# Substitutions in a nanobody against a tail assembly chaperone

The target was a tail assembly chaperone from Lactobacillaceae.

Target sequence: MLKLDLRNKDGKVEHFQETFVPALKLIEGLKLTPENFPDLDESDWMEKNAEFMASCFEDKSVTKQRILDGVAAWDFNKVFNTFNQQLFGIDPKKVAASESAEKKH

Starting nanobody, numbered sequentially along the chain: QVQLVESGGGLVQAGGSLRLSCVVSGSISSVNVMGWYRQAPGKQRELVAAITNEGVTYYVDSVKGRFTISKDNAKKTVYLQMNSLKPEDTADYFCNLRKFGSFRDQVWGQGTQVTVSS

A model of the two together, with the target as the first chain:
Amino acid sequence: MLKLDLRNKDGKVEHFQETFVPALKLIEGLKLTPENFPDLDESDWMEKNAEFMASCFEDKSVTKQRILDGVAAWDFNKVFNTFNQQLFGIDPKKVAASESAEKKH
Amino acid sequence: QVQLVESGGGLVQAGGSLRLSCVVSGSISSVNVMGWYRQAPGKQRELVAAITNEGVTYYVDSVKGRFTISKDNAKKTVYLQMNSLKPEDTADYFCNLRKFGSFRDQVWGQGTQVTVSS
Repeated sequence: MLKLDLRNKDGKVEHFQETFVPALKLIEGLKLTPENFPDLDESDWMEKNAEFMASCFEDKSVTKQRILDGVAAWDFNKVFNTFNQQLFGIDPKKVAASESAEKKH
Repeated sequence: QVQLVESGGGLVQAGGSLRLSCVVSGSISSVNVMGWYRQAPGKQRELVAAITNEGVTYYVDSVKGRFTISKDNAKKTVYLQMNSLKPEDTADYFCNLRKFGSFRDQVWGQGTQVTVSS
């Protein structure tokens, strides 16, 4: 299941989810590498990542621009990380534990 | 600083096998997915296989049933077992590590050449 929370123009948080995402979307995400798109800079990549997230929702109101407007600038990387963890079926509790263990080194 | 070092490439006859290794050095936090990509001369780099922290594997159709990705967490190593090799598998093979948090959270190895002769 994908979940995405986006702030609207009124400052309220709207909740979006998808209960079915085709396995093809996993493969599409893994093919997004900077080496295949050498002309894209960092801002282009932020937009491309938002476009990919939007493409995983059948809800047409979830667009690239809606994501870029609805996620705080300082949260974008965290939101994208959480999104990819959900897309790949990765348990966030196990990821957080692994991060803490590695930081001890 | 995280570095990836591939090894195990070489020249092999069609139908043969090779095992690629990718050793991770340095500190890894939030590692979510590791994978193998390949690039033939004049072509774009393409996905071959990927493995998550949970051990879930993904393969592109052209290698399903012939290639196996696996990992050894104690050694910080990811493997690609390549069986029934074909001349079409000839490429530079690159290890990739993704930390999902930005589009820049990818690390690549230097590559290891695989050449499959007919």

All structures and changes in binding described here came from computation, not from measurement.

## The binder's CDR3 and CDR1 loops

In round 1, the CDR3 substitution F100Q lowered predicted affinity relative to the starting design. F100 had rested against target N81, N84 and F88, with a hydrogen bond from its backbone to N81. The glutamine variant could not be placed reliably on the target. A flexible, polar amide was probably a poor replacement for a ring beside target F88.

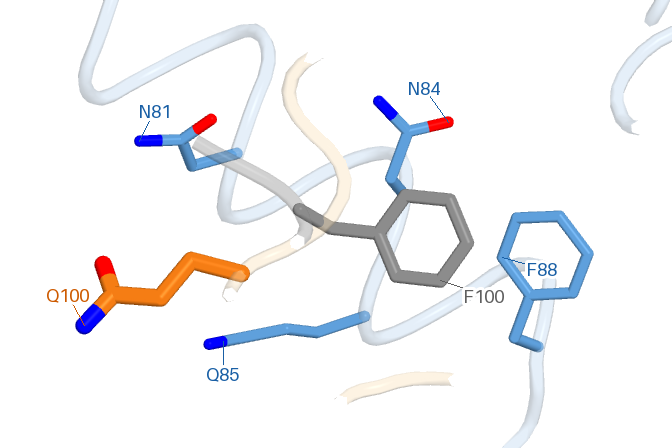
F100Q near target N81, N84, Q85 and F88, with the old side chain in gray, the new one in orange and target residues in blue. In every panel, a dashed line is a polar contact in that particular model; the description keeps to bonds found in a majority of the models.

Round 2 tested V33G in CDR1, which was disfavored by the calculation. V33 had packed against target F88, and the glycine variant gave no dependable model of the complex. Removing the side chain may have both uncovered a hydrophobic surface and loosened the backbone.

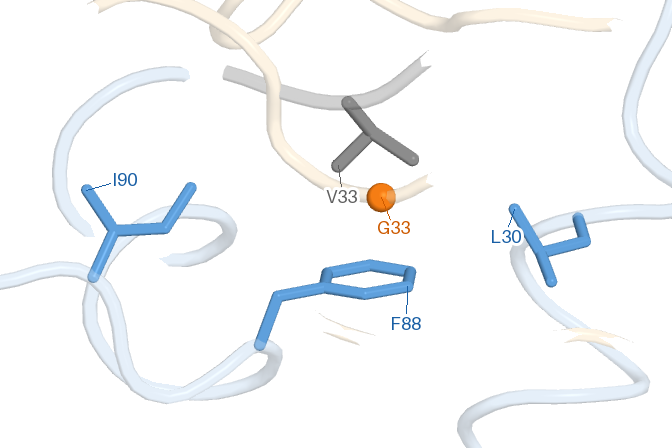
V33G beside target L30, F88 and I90.

V33W, in round 3, gave a poorer predicted binder. With tryptophan replacing the valine that met target F88, the binding orientation became uncertain. Taken with the glycine result, this suggested a site that suited a modest hydrophobic side chain but had little room for an indole.

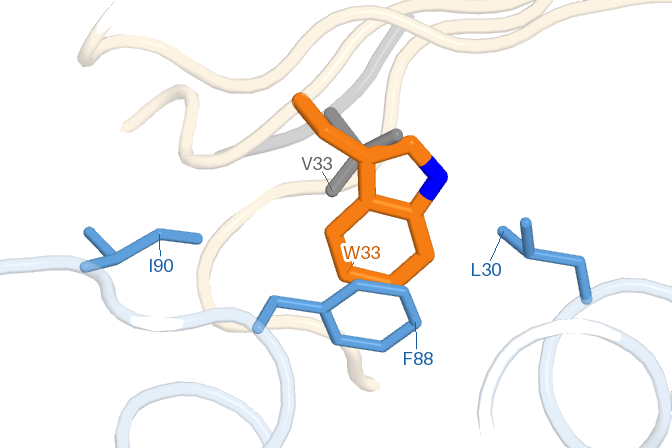
V33W beside target L30, F88 and I90.

Round 4 introduced F103R in CDR3, and predicted affinity fell. F103 had lain against target W45 and N49. No reliable structure emerged to show arginine's contacts, but a charged group would plausibly be costly to bury where a phenyl ring had met a tryptophan.

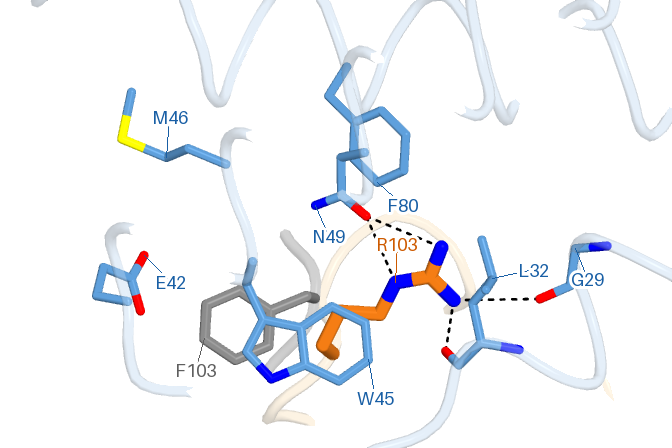
F103R among target residues including L32, W45, N49 and F80.

The CDR3 substitution G101Y, in round 5, was expected to reduce affinity. G101 had only grazed target N77 and N81, and the variant had no well-defined placement. Tyrosine may have crowded the interface, or the loop may have needed backbone angles that glycine adopts most easily.

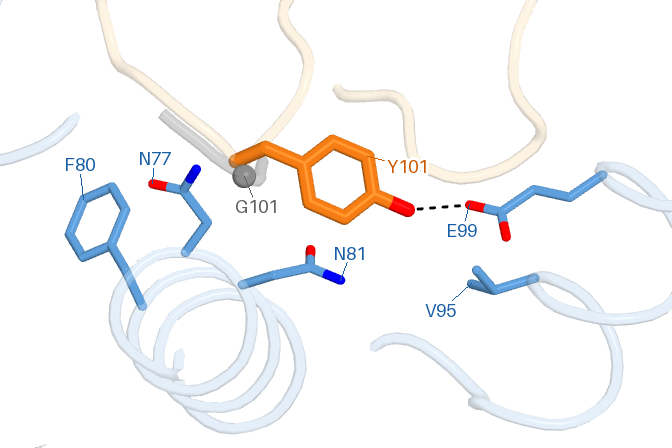
G101Y with target N77, F80, N81, V95 and E99.

In round 6, the calculation disfavored R98F in CDR3. R98 had donated hydrogen bonds to the backbone of target L30 and L32 while leaning on L30. A phenyl ring cannot make those bonds, which may explain why the variant could not be modelled on the target with confidence.

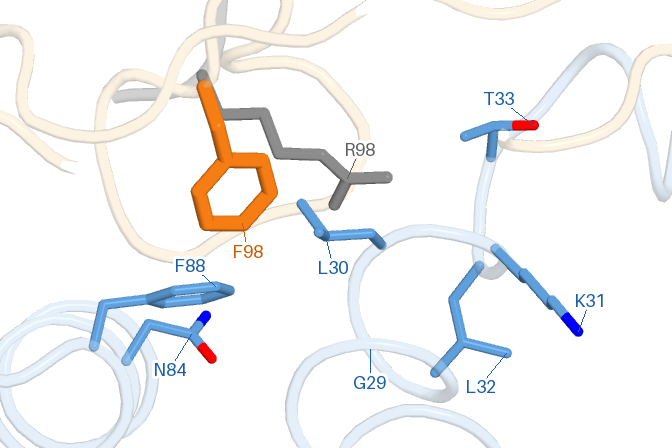
R98F near target G29 through T33, N84 and F88.

Predicted affinity fell with S102I, the CDR3 substitution of round 7. S102 had made no persistent contact with the target, and the variant's placement was uncertain, so contacts did not explain the result. The starting design remained the running best.

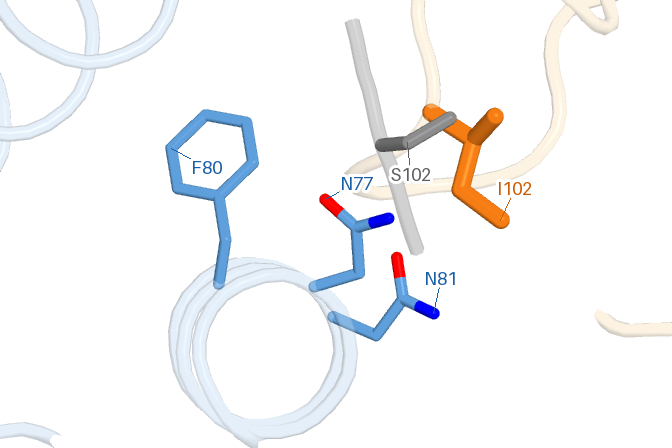
S102I near target N77, F80 and N81.

Round 8 tested R104I in CDR3, and predicted affinity rose sharply. R104 had lain against target E42, whereas I104 packed against target N77 and F80, and the nanobody shifted on the target. Binder V31 gained contacts with target I90 and V95, and binder R98 gained a hydrogen bond to the backbone of target G29. Binder N32, T52 and R98 lost their packing against target I90, F88 and L30, respectively.

A branched hydrocarbon probably suited the ring of target F80 better than a long, charged side chain did, although the rearranged contacts elsewhere may have contributed. The R104I design became the running best.

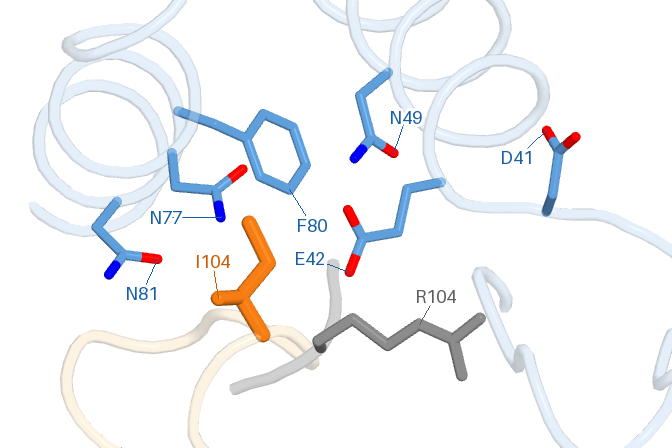
R104I with target residues including E42, N77 and F80.

In round 9, S102T gave a much poorer predicted binder. In the new running best, S102 hydrogen-bonded to target N81 and touched N84. T102 instead bonded to target E99 through both backbone and side chain. Binder F100 lost its packing against target Q85 and V95, and binder F103 left target L32. Despite gains elsewhere, such as binder L47 meeting target I27, an extra methyl group seemed enough to unseat the loop.

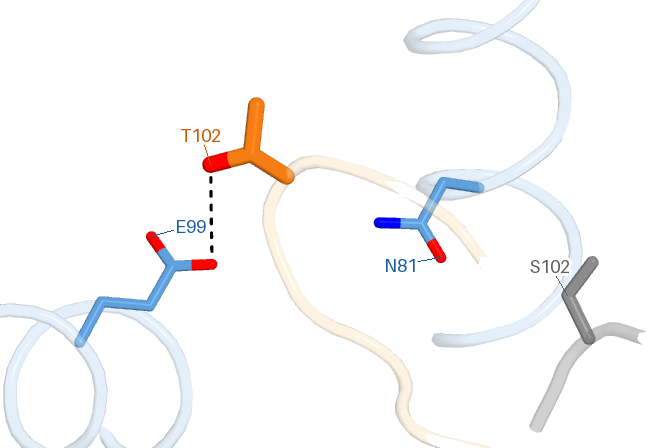
S102T with target N81 and E99, the old binder superimposed on the new pose.

## CDR2 and the base of CDR3

Round 10 introduced Y58I in CDR2, which was expected to enhance affinity. Y58 had contacted target L26, I27 and F88. I58 kept those partners and added target L30, against which binder R98 also packed again. A compact aliphatic side chain apparently fitted this hydrophobic patch better than a flat ring bearing a hydroxyl. Y58I joined R104I in the running best.

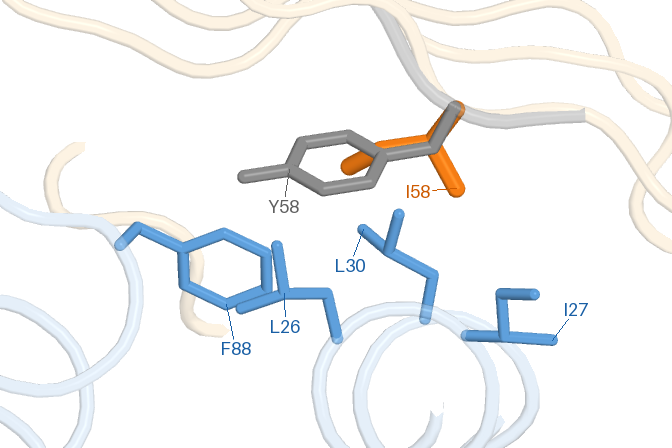
Y58I against target L26, I27, L30 and F88.

Q106E, near the base of CDR3, left predicted affinity essentially unchanged in round 11. Q106 had hydrogen-bonded to target E35, while E106 bonded to target T33, and binder W108 lost its own hydrogen bond to E35. The new carboxylate may have turned away from a like charge and found roughly compensating interactions. The running best kept Q106.

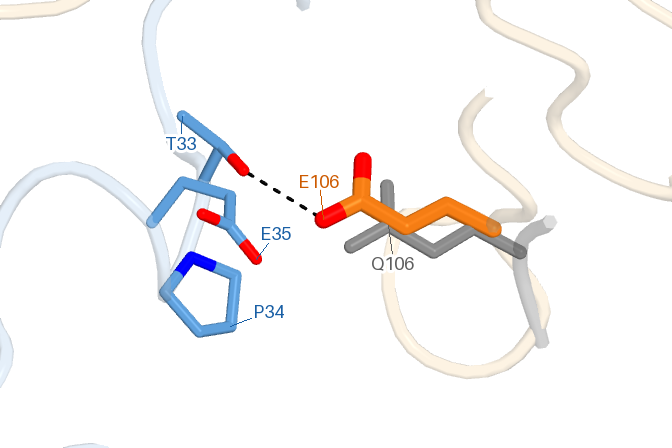
Q106E beside target T33, P34 and E35.

## The CDR3 tip and the CDR1 edge

In round 12, F103G was strongly disfavored by the calculation. F103 had nestled among target L32, P34, W45, N49 and F80, but G103 merely brushed target N81. Binder S102 lost its contacts with target N81 and N84. Binder F100 lost its backbone-to-backbone hydrogen bond with target Q85 and gained packing against N84 and F88. The ring at 103 thus appeared both to fill a largely hydrophobic pocket and to hold its neighbors in position.

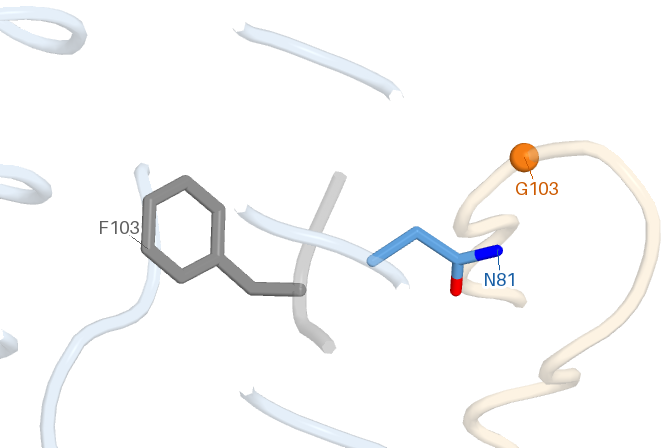
F103G with target N81, the old binder overlaid on the new pose.

Round 13 tested I104K, and predicted affinity fell steeply. I104 had packed against target N77 and F80, whereas K104 formed a salt bridge with target E42. Binder F100 lost its backbone bond to target Q85, and binder S102 and F103 lost packing against target N84 and L32, respectively. Both lysine and the original arginine reached toward E42, suggesting that a positive charge here drew the loop away from a more favorable fit. An exposed salt bridge often repays little of such a cost, because water competes for both charges.

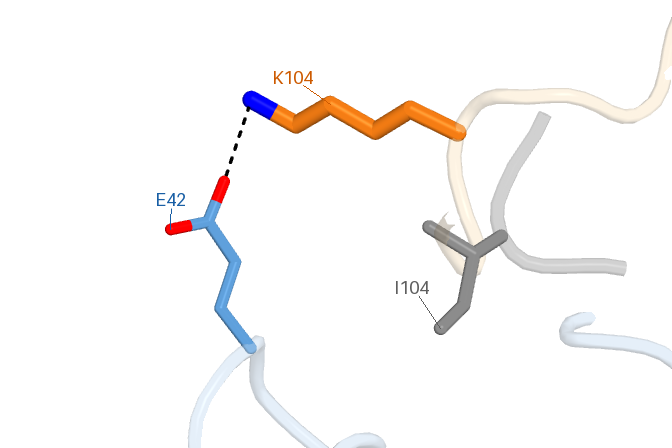
I104K with target E42, the old binder superimposed on the new pose.

S102V, in round 14, was expected to reduce affinity greatly. Serine's hydrogen bond to target N81 and packing against N84 gave way to glancing contacts with target N77 and N81. Binder F100 lost its backbone bond to target Q85, and binder F103 and I104 parted from target L32 and N77, respectively. The missing hydroxyl could not explain every result here, since threonine had retained one. Isoleucine, threonine and valine all branch at the beta carbon, so bulk close to the backbone was the likelier shared problem.

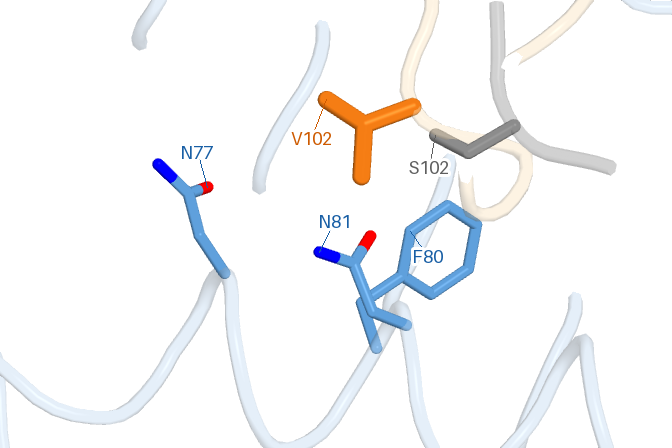
S102V with target N77, F80 and N81, the old binder overlaid on the new pose.

With F103K in round 15, the design became a much poorer predicted binder. Phenylalanine had occupied the pocket around target W45 and F80, but lysine found no lasting partner. As with glycine, binder S102 lost its contacts and binder F100 lost its bond to target Q85, while new packing formed elsewhere. The arginine, glycine and lysine results together suggested that this pocket needed hydrophobic bulk.

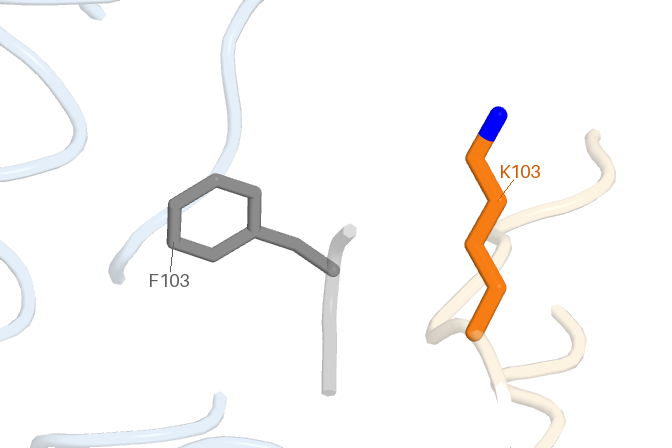
F103K with the old binder superimposed on the new pose and no target residue near enough to draw.

In round 16, the calculation strongly disfavored V31Y in CDR1. V31 had packed against target I90 and V95, whereas Y31 held no consistent contact and the nanobody shifted. Binder F100 picked up target N84 and I90 but lost its backbone bond to Q85, and binder S102 lost target N81 and N84. Tyrosine was probably too large for the space valine had filled, with consequences that reached CDR3.

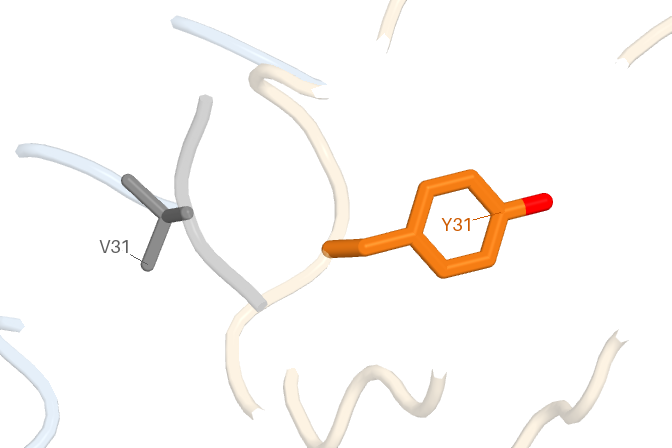
V31Y with the old binder overlaid on the new pose and no target residue close enough to show.

Round 17 introduced G101F, and predicted affinity fell markedly. In the running best, G101 lay in faint contact with target N84, F88 and I90. The variant yielded no trustworthy structure of the complex. As with tyrosine, the loop may have lacked the room or flexibility to carry a ring, even with hydrophobic target residues nearby.

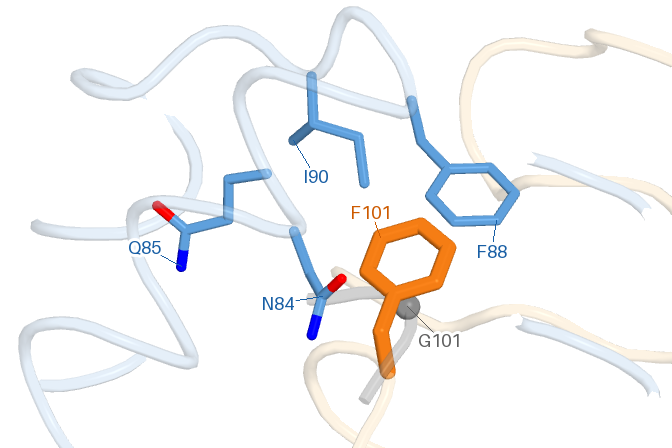
G101F near target N84, Q85, F88 and I90.

## The whole interface

The best design overall carried Y58I and R104I. It was a far better predicted binder than the starting nanobody, and its interface was modelled with moderate confidence.

Final sequence: QVQLVESGGGLVQAGGSLRLSCVVSGSISSVNVMGWYRQAPGKQRELVAAITNEGVTIYVDSVKGRFTISKDNAKKTVYLQMNSLKPEDTADYFCNLRKFGSFIDQVWGQGTQVTVSS

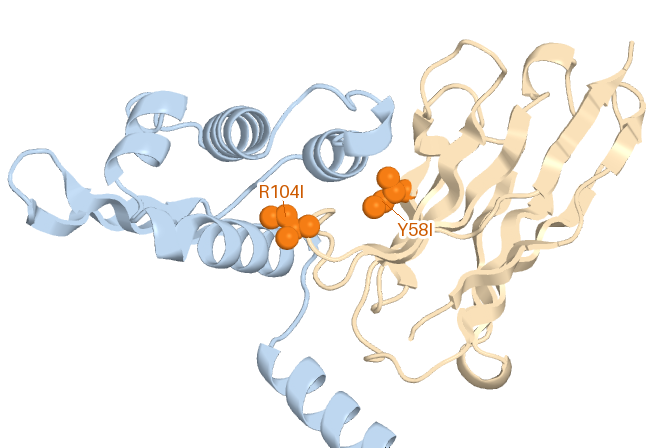
The final complex, with the target in pale blue, the binder in pale orange and the side chains changed by Y58I and R104I as orange spheres.

The predictions favored a binder with hydrophobic side chains sized to each part of this target. They preferred phenylalanine at 103 for the pocket around target W45 and F80, isoleucine at 104 for target N77 and F80, and isoleucine at 58 for target L26, I27, L30 and F88. They also favored keeping compact valines at 31 and 33, against target I90, V95 and F88, and phenylalanine at 100 beside target Q85.

Among polar residues, they favored binder R98 for hydrogen bonds to the target backbone and a small, unbranched S102 for target N81, with glycine retained at 101. Position 106 tolerated glutamine or glutamate. Other modelled contacts, including the salt bridge from binder E54 to target K94, were not tested by substitution.

The changes to avoid, according to the predictions, were positive charge at 103 or 104, large aromatic rings at 31, 33, 98 or 101, beta branching at 102, glutamine at 100, and removal of the side chain at 33 or 103.